Student: How does a binder grip a site that mixes strand backbone, aromatic rings and charged side chains? The target is a DUF2255 family protein from Limosilactobacillus fermentum.

Target sequence: MTWTDEEIKQLEAASTIQNKPFGPDKATFTEDNPVWEVVVDGRLYTRGGNGTASRWYVNGTKNGGHIRLGNQEYAVDYRAVSDPAEVQAVTDAYQARATSAILTW

Starting minibinder, 82 residues: MKKKLRVFRIPYIGDYEDFKNKILKLLDEFGLEPLDIYEEDAQAIYKLEIEEEEVEELIEEILKIVSKQIESHPDIIEIEIR

The two are predicted to dock like this:
């Protein structure tokens, strides 16, 4: 399935989502942690970054999980991105978002 | 010399404590001691008393740190709705 236009609009507005990967039983969540995400061409991406994220990277790609945005929860799969052009496009998207992502008041 | 209270909300990638150490080093170079530091929703929050003339420069330096973290963390995952 693909994300709907309304879902993409909400994901772009949020910047972070709760990431809830399954463990091996594909029923118990091993984590419920916020992650910084970007959208590129209607597809949702996040990055690994710390020890906890490394563990969810291995478990999530095998077992799937959920994400939550506000009151909405979605069943998801995780795909490790290996194509260098796709990696660069996502990296560029993060760089483009960084300027507006720093908020001050 | 007129300082105002400003709150900075900064996205980070990677280890929070490592990011925090880099930001604290930068703040020390500006002569700033934060009034409060915490994390909320994978965002690093800093409350600072800062001169308005320094805000833009500080933001530019923070962006360099964030940009470098983006470049150094190439482990990308697509999240696919089922």

Tutor: It has to cover oily surfaces while giving partners to the polar groups it takes away from water. All structures and outcomes here are computational estimates, and none has been measured.

Student: The first trial changes binder isoleucine 59 to lysine and arginine 82 to isoleucine. The original isoleucine touches target Thr104, and the arginine forms a salt bridge with target Asp77. Is predicted binding up, down or flat?

Tutor: Flat, so the starting design remains the parent sequence, the best so far. The lysine still touches Thr104, and position 82 keeps its backbone hydrogen bond to target Ala75. The lost salt bridge seems dispensable.

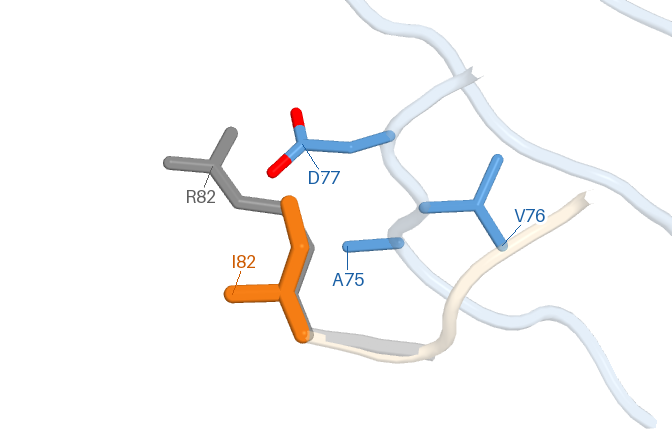
Arginine 82 to isoleucine, with the old side chain gray, the new one orange, and target Ala75, Val76 and Asp77 blue. Here and below, any dashes link polar atoms that lie close in one sampled model; the text follows the consensus of the predictions, so the two can differ.

Student: Binder aspartate 75 bonds through its backbone to target Gly48, and glutamate 80 lies by target Asp77 and Arg79. Does changing aspartate 75 to leucine and glutamate 80 to lysine make a weaker binder?

Tutor: No, a stronger one is predicted, and both carry forward. The leucine adds packing against target Gly48, Ala53 and Tyr57. The lysine removes repulsion with Asp77 but trades a salt bridge to Arg79 for repulsion. The packing may explain the gain, though neither substitution is isolated.

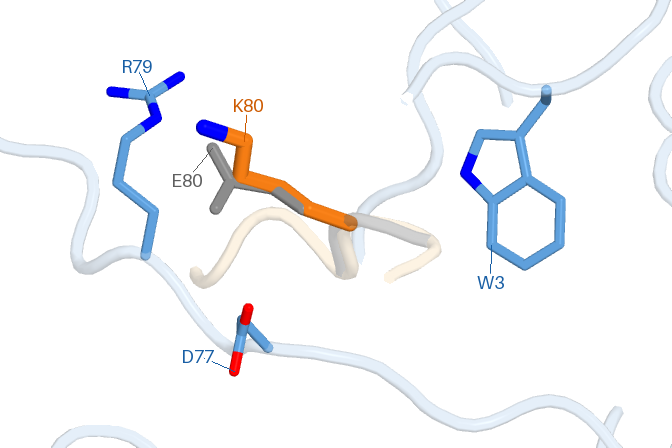
Glutamate 80 to lysine, beside target Trp3, Asp77 and Arg79.

Student: Next come phenylalanine 8 to asparagine and glutamate 78 to tryptophan, both in binder strands. The phenylalanine rests on target Thr104, while the glutamate pairs with target Arg43 and Arg79. Keep or toss?

Tutor: Toss; predicted binding worsens greatly. The asparagine touches target Trp105, and the binder shifts, placing its tryptophan among target Leu44, Ile67 and Tyr78. That packing apparently cannot make up for the lost salt bridges and altered strand pairing.

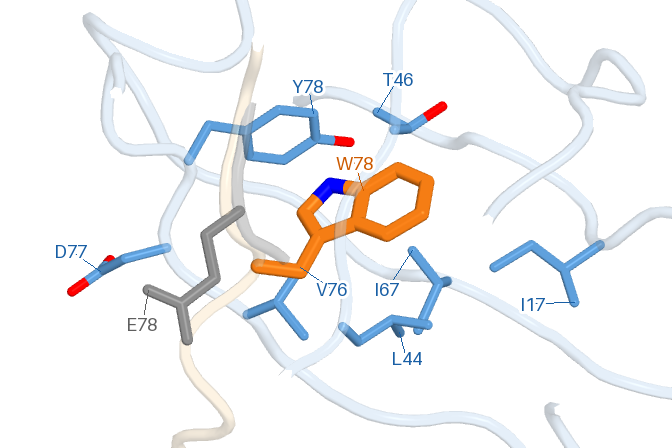
Glutamate 78 to tryptophan, among target Leu44, Ile67 and Tyr78.

Student: Are glutamate 78 to aspartate and isoleucine 81 to arginine likely to hurt? The glutamate reaches both arginines, and the isoleucine nestles against target Trp3 and Tyr74.

Tutor: Yes, they are predicted to hurt badly. The binder moves, and the aspartate bridges only to target Arg79. The new arginine pairs with target Glu7 but leaves the aromatic rings. Shorter reach, lost packing or both could be responsible.

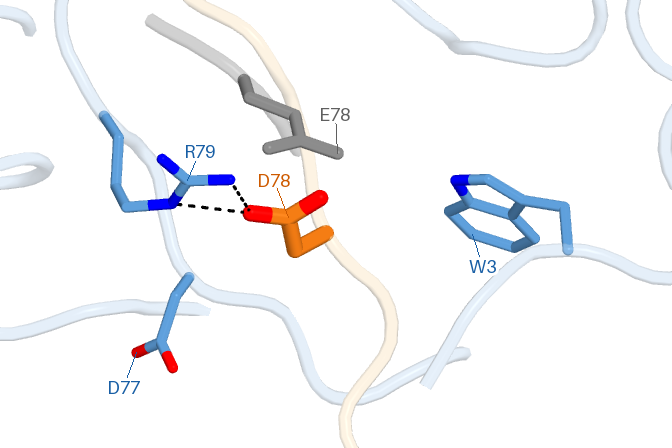
Glutamate 78 to aspartate near target Trp3, Asp77 and Arg79, with the old binder laid onto the new pose.

Student: Binder glutamate 71 grazes target Gln95, and proline 74 brushes target Arg47 and Gly48. Compared with the parent sequence, do glutamate 71 to asparagine and proline 74 to glutamine improve binding?

Tutor: No, modelled binding declines. The asparagine hydrogen-bonds to Gln95 and the glutamine stays peripheral, but nearby binder residues lose contacts with target Trp36 and Arg47. Removing the rigid proline may loosen its loop.

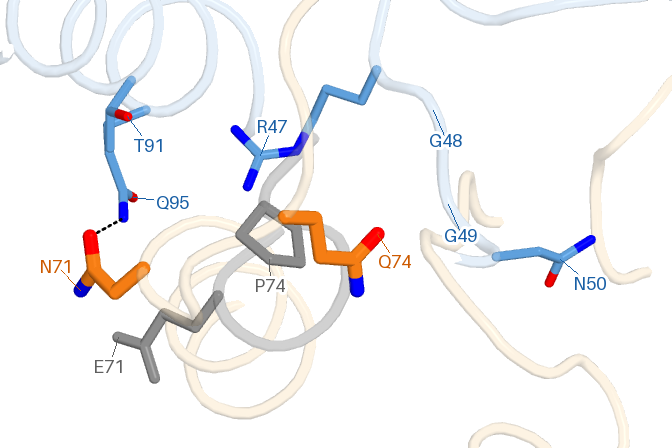
Proline 74 to glutamine and glutamate 71 to asparagine, near target Arg47, Gly48 and Gln95.

Student: Do valine 66 to tyrosine and glutamate 78 to serine improve affinity? The valine, in the binder's second helix, touches target Trp36, and the glutamate holds the arginine pair.

Tutor: No, predicted affinity drops sharply. The tyrosine meets target Ala98 instead. The serine preserves the backbone bond to target Arg79 but neither salt bridge, suggesting that charge matters, although the tyrosine may share the blame.

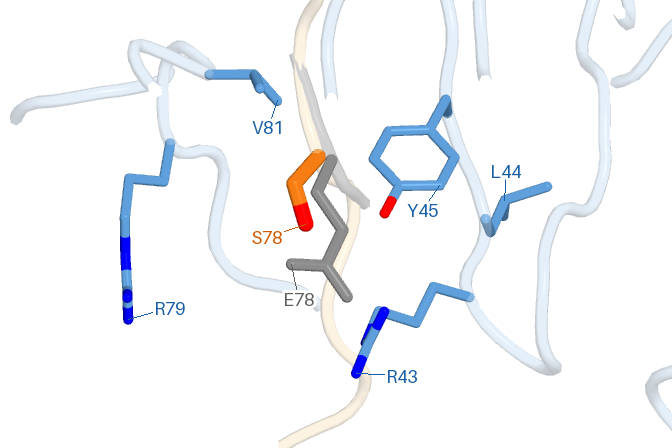
Glutamate 78 to serine, beside target Arg43, Tyr45 and Arg79.

Student: Now valine 7 to glutamate and isoleucine 76 to threonine. The valine lies against target Trp105, and the isoleucine among target Tyr45, Arg47, Val81, Val87 and Val90. Up, down or flat?

Tutor: Up, by prediction, and both join the parent sequence. The glutamate retains a backbone bond to Trp105. The threonine keeps much of the packing and hydrogen-bonds to Arg47, so its branched shape and hydroxyl plausibly suit this partly polar pocket.

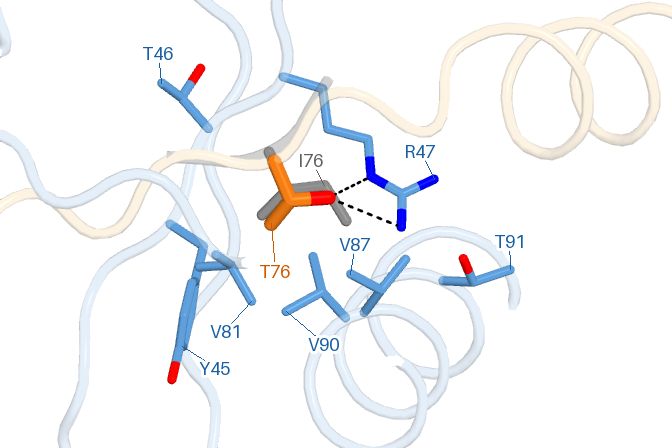
Isoleucine 76 to threonine, among target Tyr45, Arg47, Val81 and Val90.

Student: Binder leucine 63 touches target Ala98 and Ile102, and arginine 82 pairs with target Asp77. Do leucine 63 to valine and arginine 82 to leucine weaken the binder?

Tutor: No, computed binding is about unchanged, and neither is adopted. The valine touches target Ala98 and Thr99. The new leucine keeps the backbone bond to target Ala75, which again seems to matter more than charge.

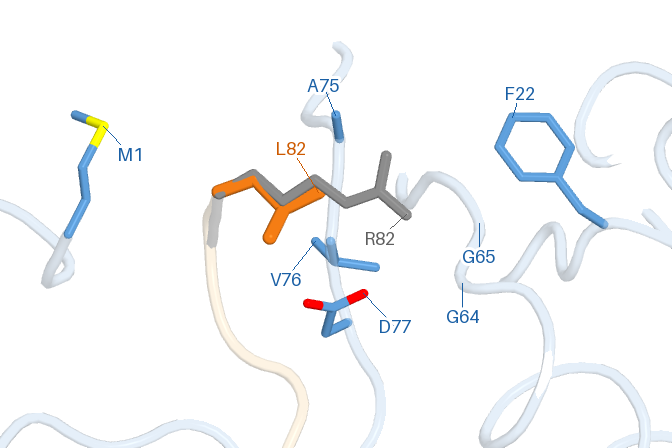
Arginine 82 to leucine, beside target Ala75, Val76 and Asp77.

Student: What about glutamine 69 to asparagine and isoleucine 77 to alanine? The glutamine has no lasting target contact, while the isoleucine sits against target Trp56, Tyr57 and Tyr78. Keep or toss?

Tutor: Keep both; predicted binding improves. The asparagine stays off the interface, and the alanine retains Trp56, Tyr57 and a backbone bond to target Thr46. Binder Ser72 gains a hydrogen bond to target Asn50. Perhaps a smaller side chain lets the strand settle more comfortably.

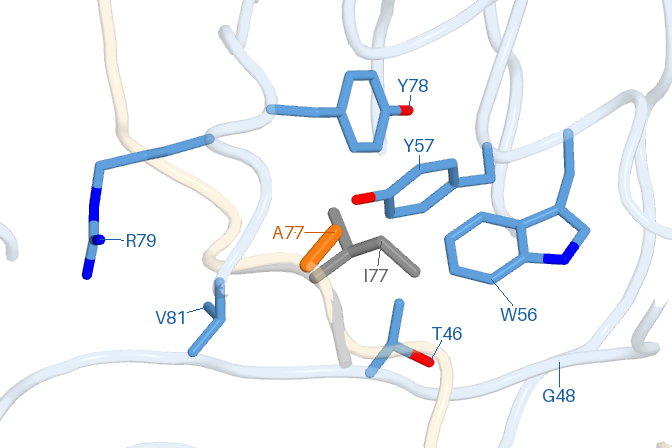
Isoleucine 77 to alanine, near target Thr46, Trp56, Tyr57 and Tyr78.

Student: Binder glutamate 7 contacts target Trp105, and serine 67 hydrogen-bonds to target Gln95. Are glutamate 7 to serine and serine 67 to methionine likely to hurt?

Tutor: No, the interaction is expected to stay about the same, so the parent sequence stands. The new serine keeps the Trp105 contacts, and the methionine replaces hydrogen bonding to Gln95 with packing, possibly an even exchange.

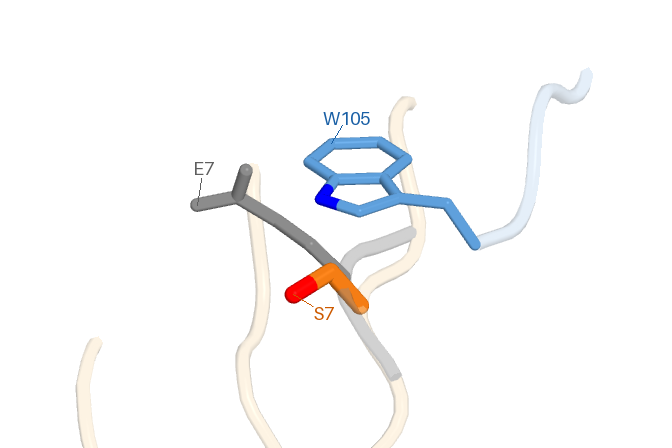
Glutamate 7 to serine, beside target Trp105.

Student: Binder isoleucines 13 and 70 both touch target Trp36 and Tyr94. Do isoleucine 13 to phenylalanine and isoleucine 70 to leucine improve on the parent sequence?

Tutor: No, predicted binding declines steeply. The phenylalanine still reaches both rings, but the leucine loses target Trp36 and Thr91, and the binder's first strand loses contacts too. Both substitutions remain hydrophobic, so shape is the likely problem.

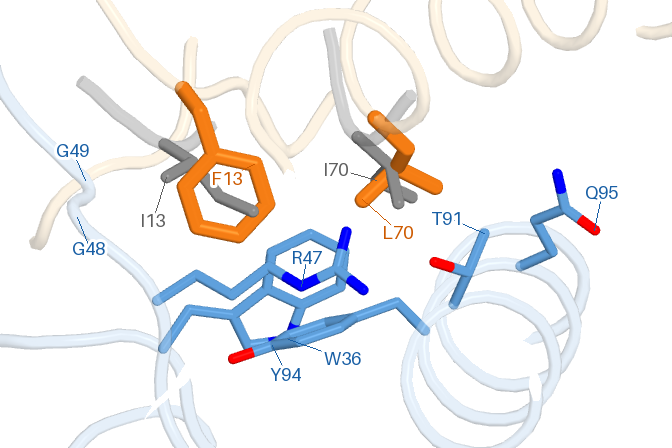
Isoleucine 70 to leucine and isoleucine 13 to phenylalanine, around target Trp36, Arg47 and Tyr94.

Student: Do glutamate 39 to glutamine and aspartate 41 to glycine improve affinity? The glutamate has no consistent partner, and the aspartate only skims target Thr16 and Pro34.

Tutor: Yes, predicted affinity improves, and both carry forward. Neither new residue makes much contact, but binder Ala42 gains a backbone hydrogen bond to target Thr16 and packing with Val35 and Trp36, despite losses along the binder's first strand. Glycine's flexibility may let the loop approach more closely.

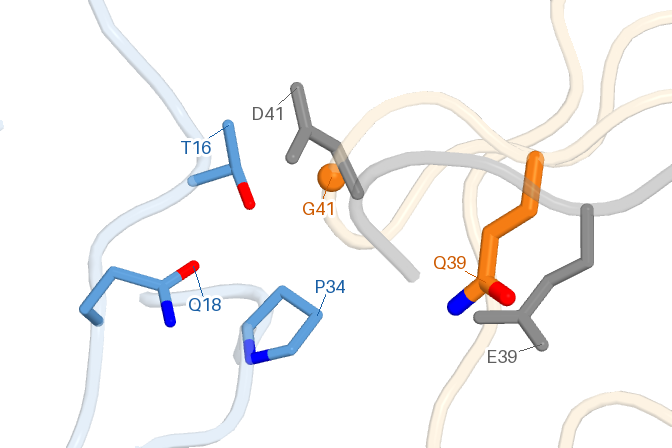
Aspartate 41 to glycine and glutamate 39 to glutamine, near target Thr16, Gln18 and Pro34.

Student: Then come alanine 42 to proline and arginine 82 to proline. The old residues bond through their backbones to target Thr16 and Ala75, respectively. Up, down or flat?

Tutor: Down, in the prediction. Both prolines pack against the target, but both bonds disappear. Proline lacks an amide hydrogen to donate, which probably explains the decline.

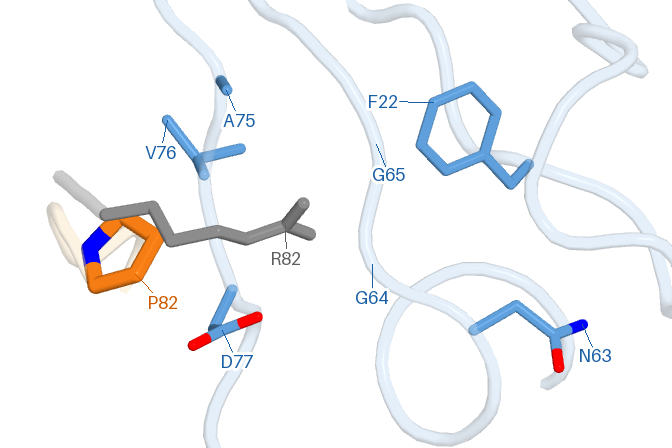
Arginine 82 to proline, beside target Ala75, Val76 and Asp77.

Student: Binder alanine 42 also lies along target Pro34 to Trp36, while proline 74 lightly touches target Arg47. Do alanine 42 to arginine and proline 74 to serine make a weaker binder?

Tutor: No, modelled binding is essentially unchanged, and neither is kept. The arginine retains the packing without the bond to target Thr16, and the serine remains marginal. Regained contacts with target Thr104 may compensate. Proline 74 is apparently not essential here.

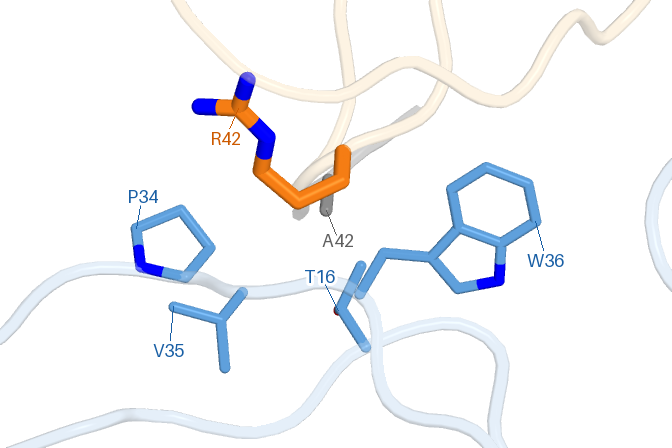
Alanine 42 to arginine, against target Thr16, Pro34, Val35 and Trp36.

Student: With alanine 42 bonded to target Thr16 and arginine 82 to target Ala75 and Asp77, take alanine 42 to methionine and arginine 82 to lysine. Keep or toss?

Tutor: Either. Predicted binding is about level, so the parent sequence stays. Both backbone bonds and the salt bridge survive, which likely explains the tolerance.

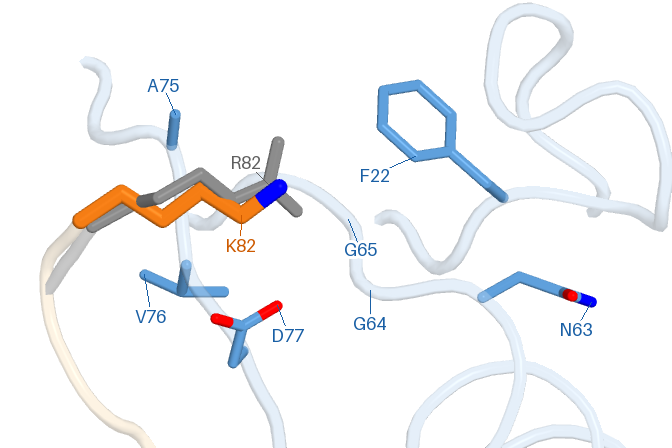
Arginine 82 to lysine, beside target Ala75, Val76 and Asp77.

Student: Are tyrosine 12 to lysine and glutamate 78 to proline likely to hurt? The tyrosine just brushes target Trp36, and the glutamate bridges target Arg43 and Arg79.

Tutor: Yes, the predicted loss is large. The lysine hydrogen-bonds to target Asn50, but the binder shifts, and the proline sits by target Leu44 and Tyr78. Losing both salt bridges and the backbone bond to Arg79 is the likeliest cause.

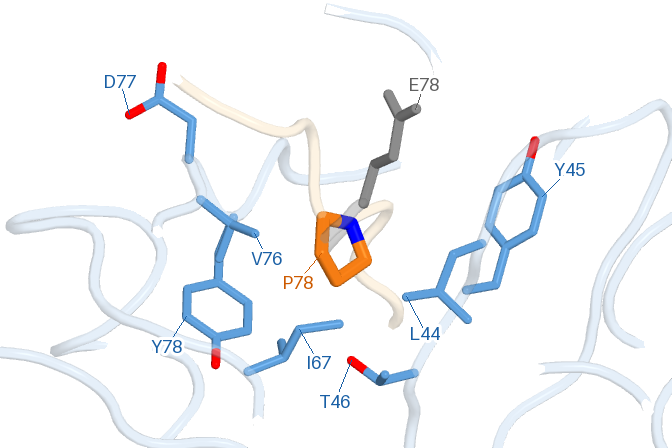
Glutamate 78 to proline near target Leu44, Tyr45 and Tyr78, with the old binder laid onto the new pose.

Student: Which design is best overall?

Tutor: The one carrying binder Glu7, Gln39, Gly41, Asn69, Leu75, Thr76, Ala77 and Lys80. It is predicted to bind far better than the start, with a confidently modelled interface.

Final sequence: MKKKLREFRIPYIGDYEDFKNKILKLLDEFGLEPLDIYQEGAQAIYKLEIEEEEVEELIEEILKIVSKNIESHPLTAEIKIR

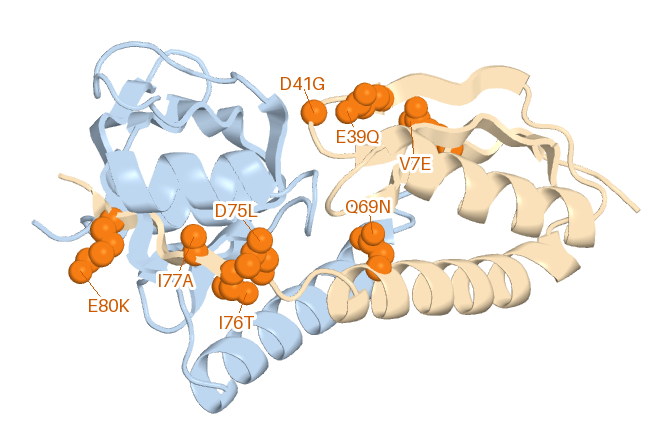
The final complex, with the target pale blue, the binder pale orange and side chains that differ from the start as orange spheres.

Student: So what does this target want from a binder?

Tutor: The predictions favor a strand, binder positions 76 to 81, that hydrogen-bonds to the target's backbone. Glutamate at 78 reaches target Arg43 and Arg79, and every trial replacing it fares far worse. Around it, the favored design has leucine at 75, threonine at 76, a small side chain at 77 and hydrophobic isoleucines at 79 and 81. Isoleucines 13 and 70 cover target Trp36 and Tyr94, and a glycine-bearing loop brings position 42 close.

Binder positions 42 and 82 accept varied side chains, but the predictions discourage putting prolines at both, reshaping the isoleucine pair at 13 and 70, or shortening or neutralizing glutamate 78. Because the substitutions come in pairs, each single-position preference remains an inference.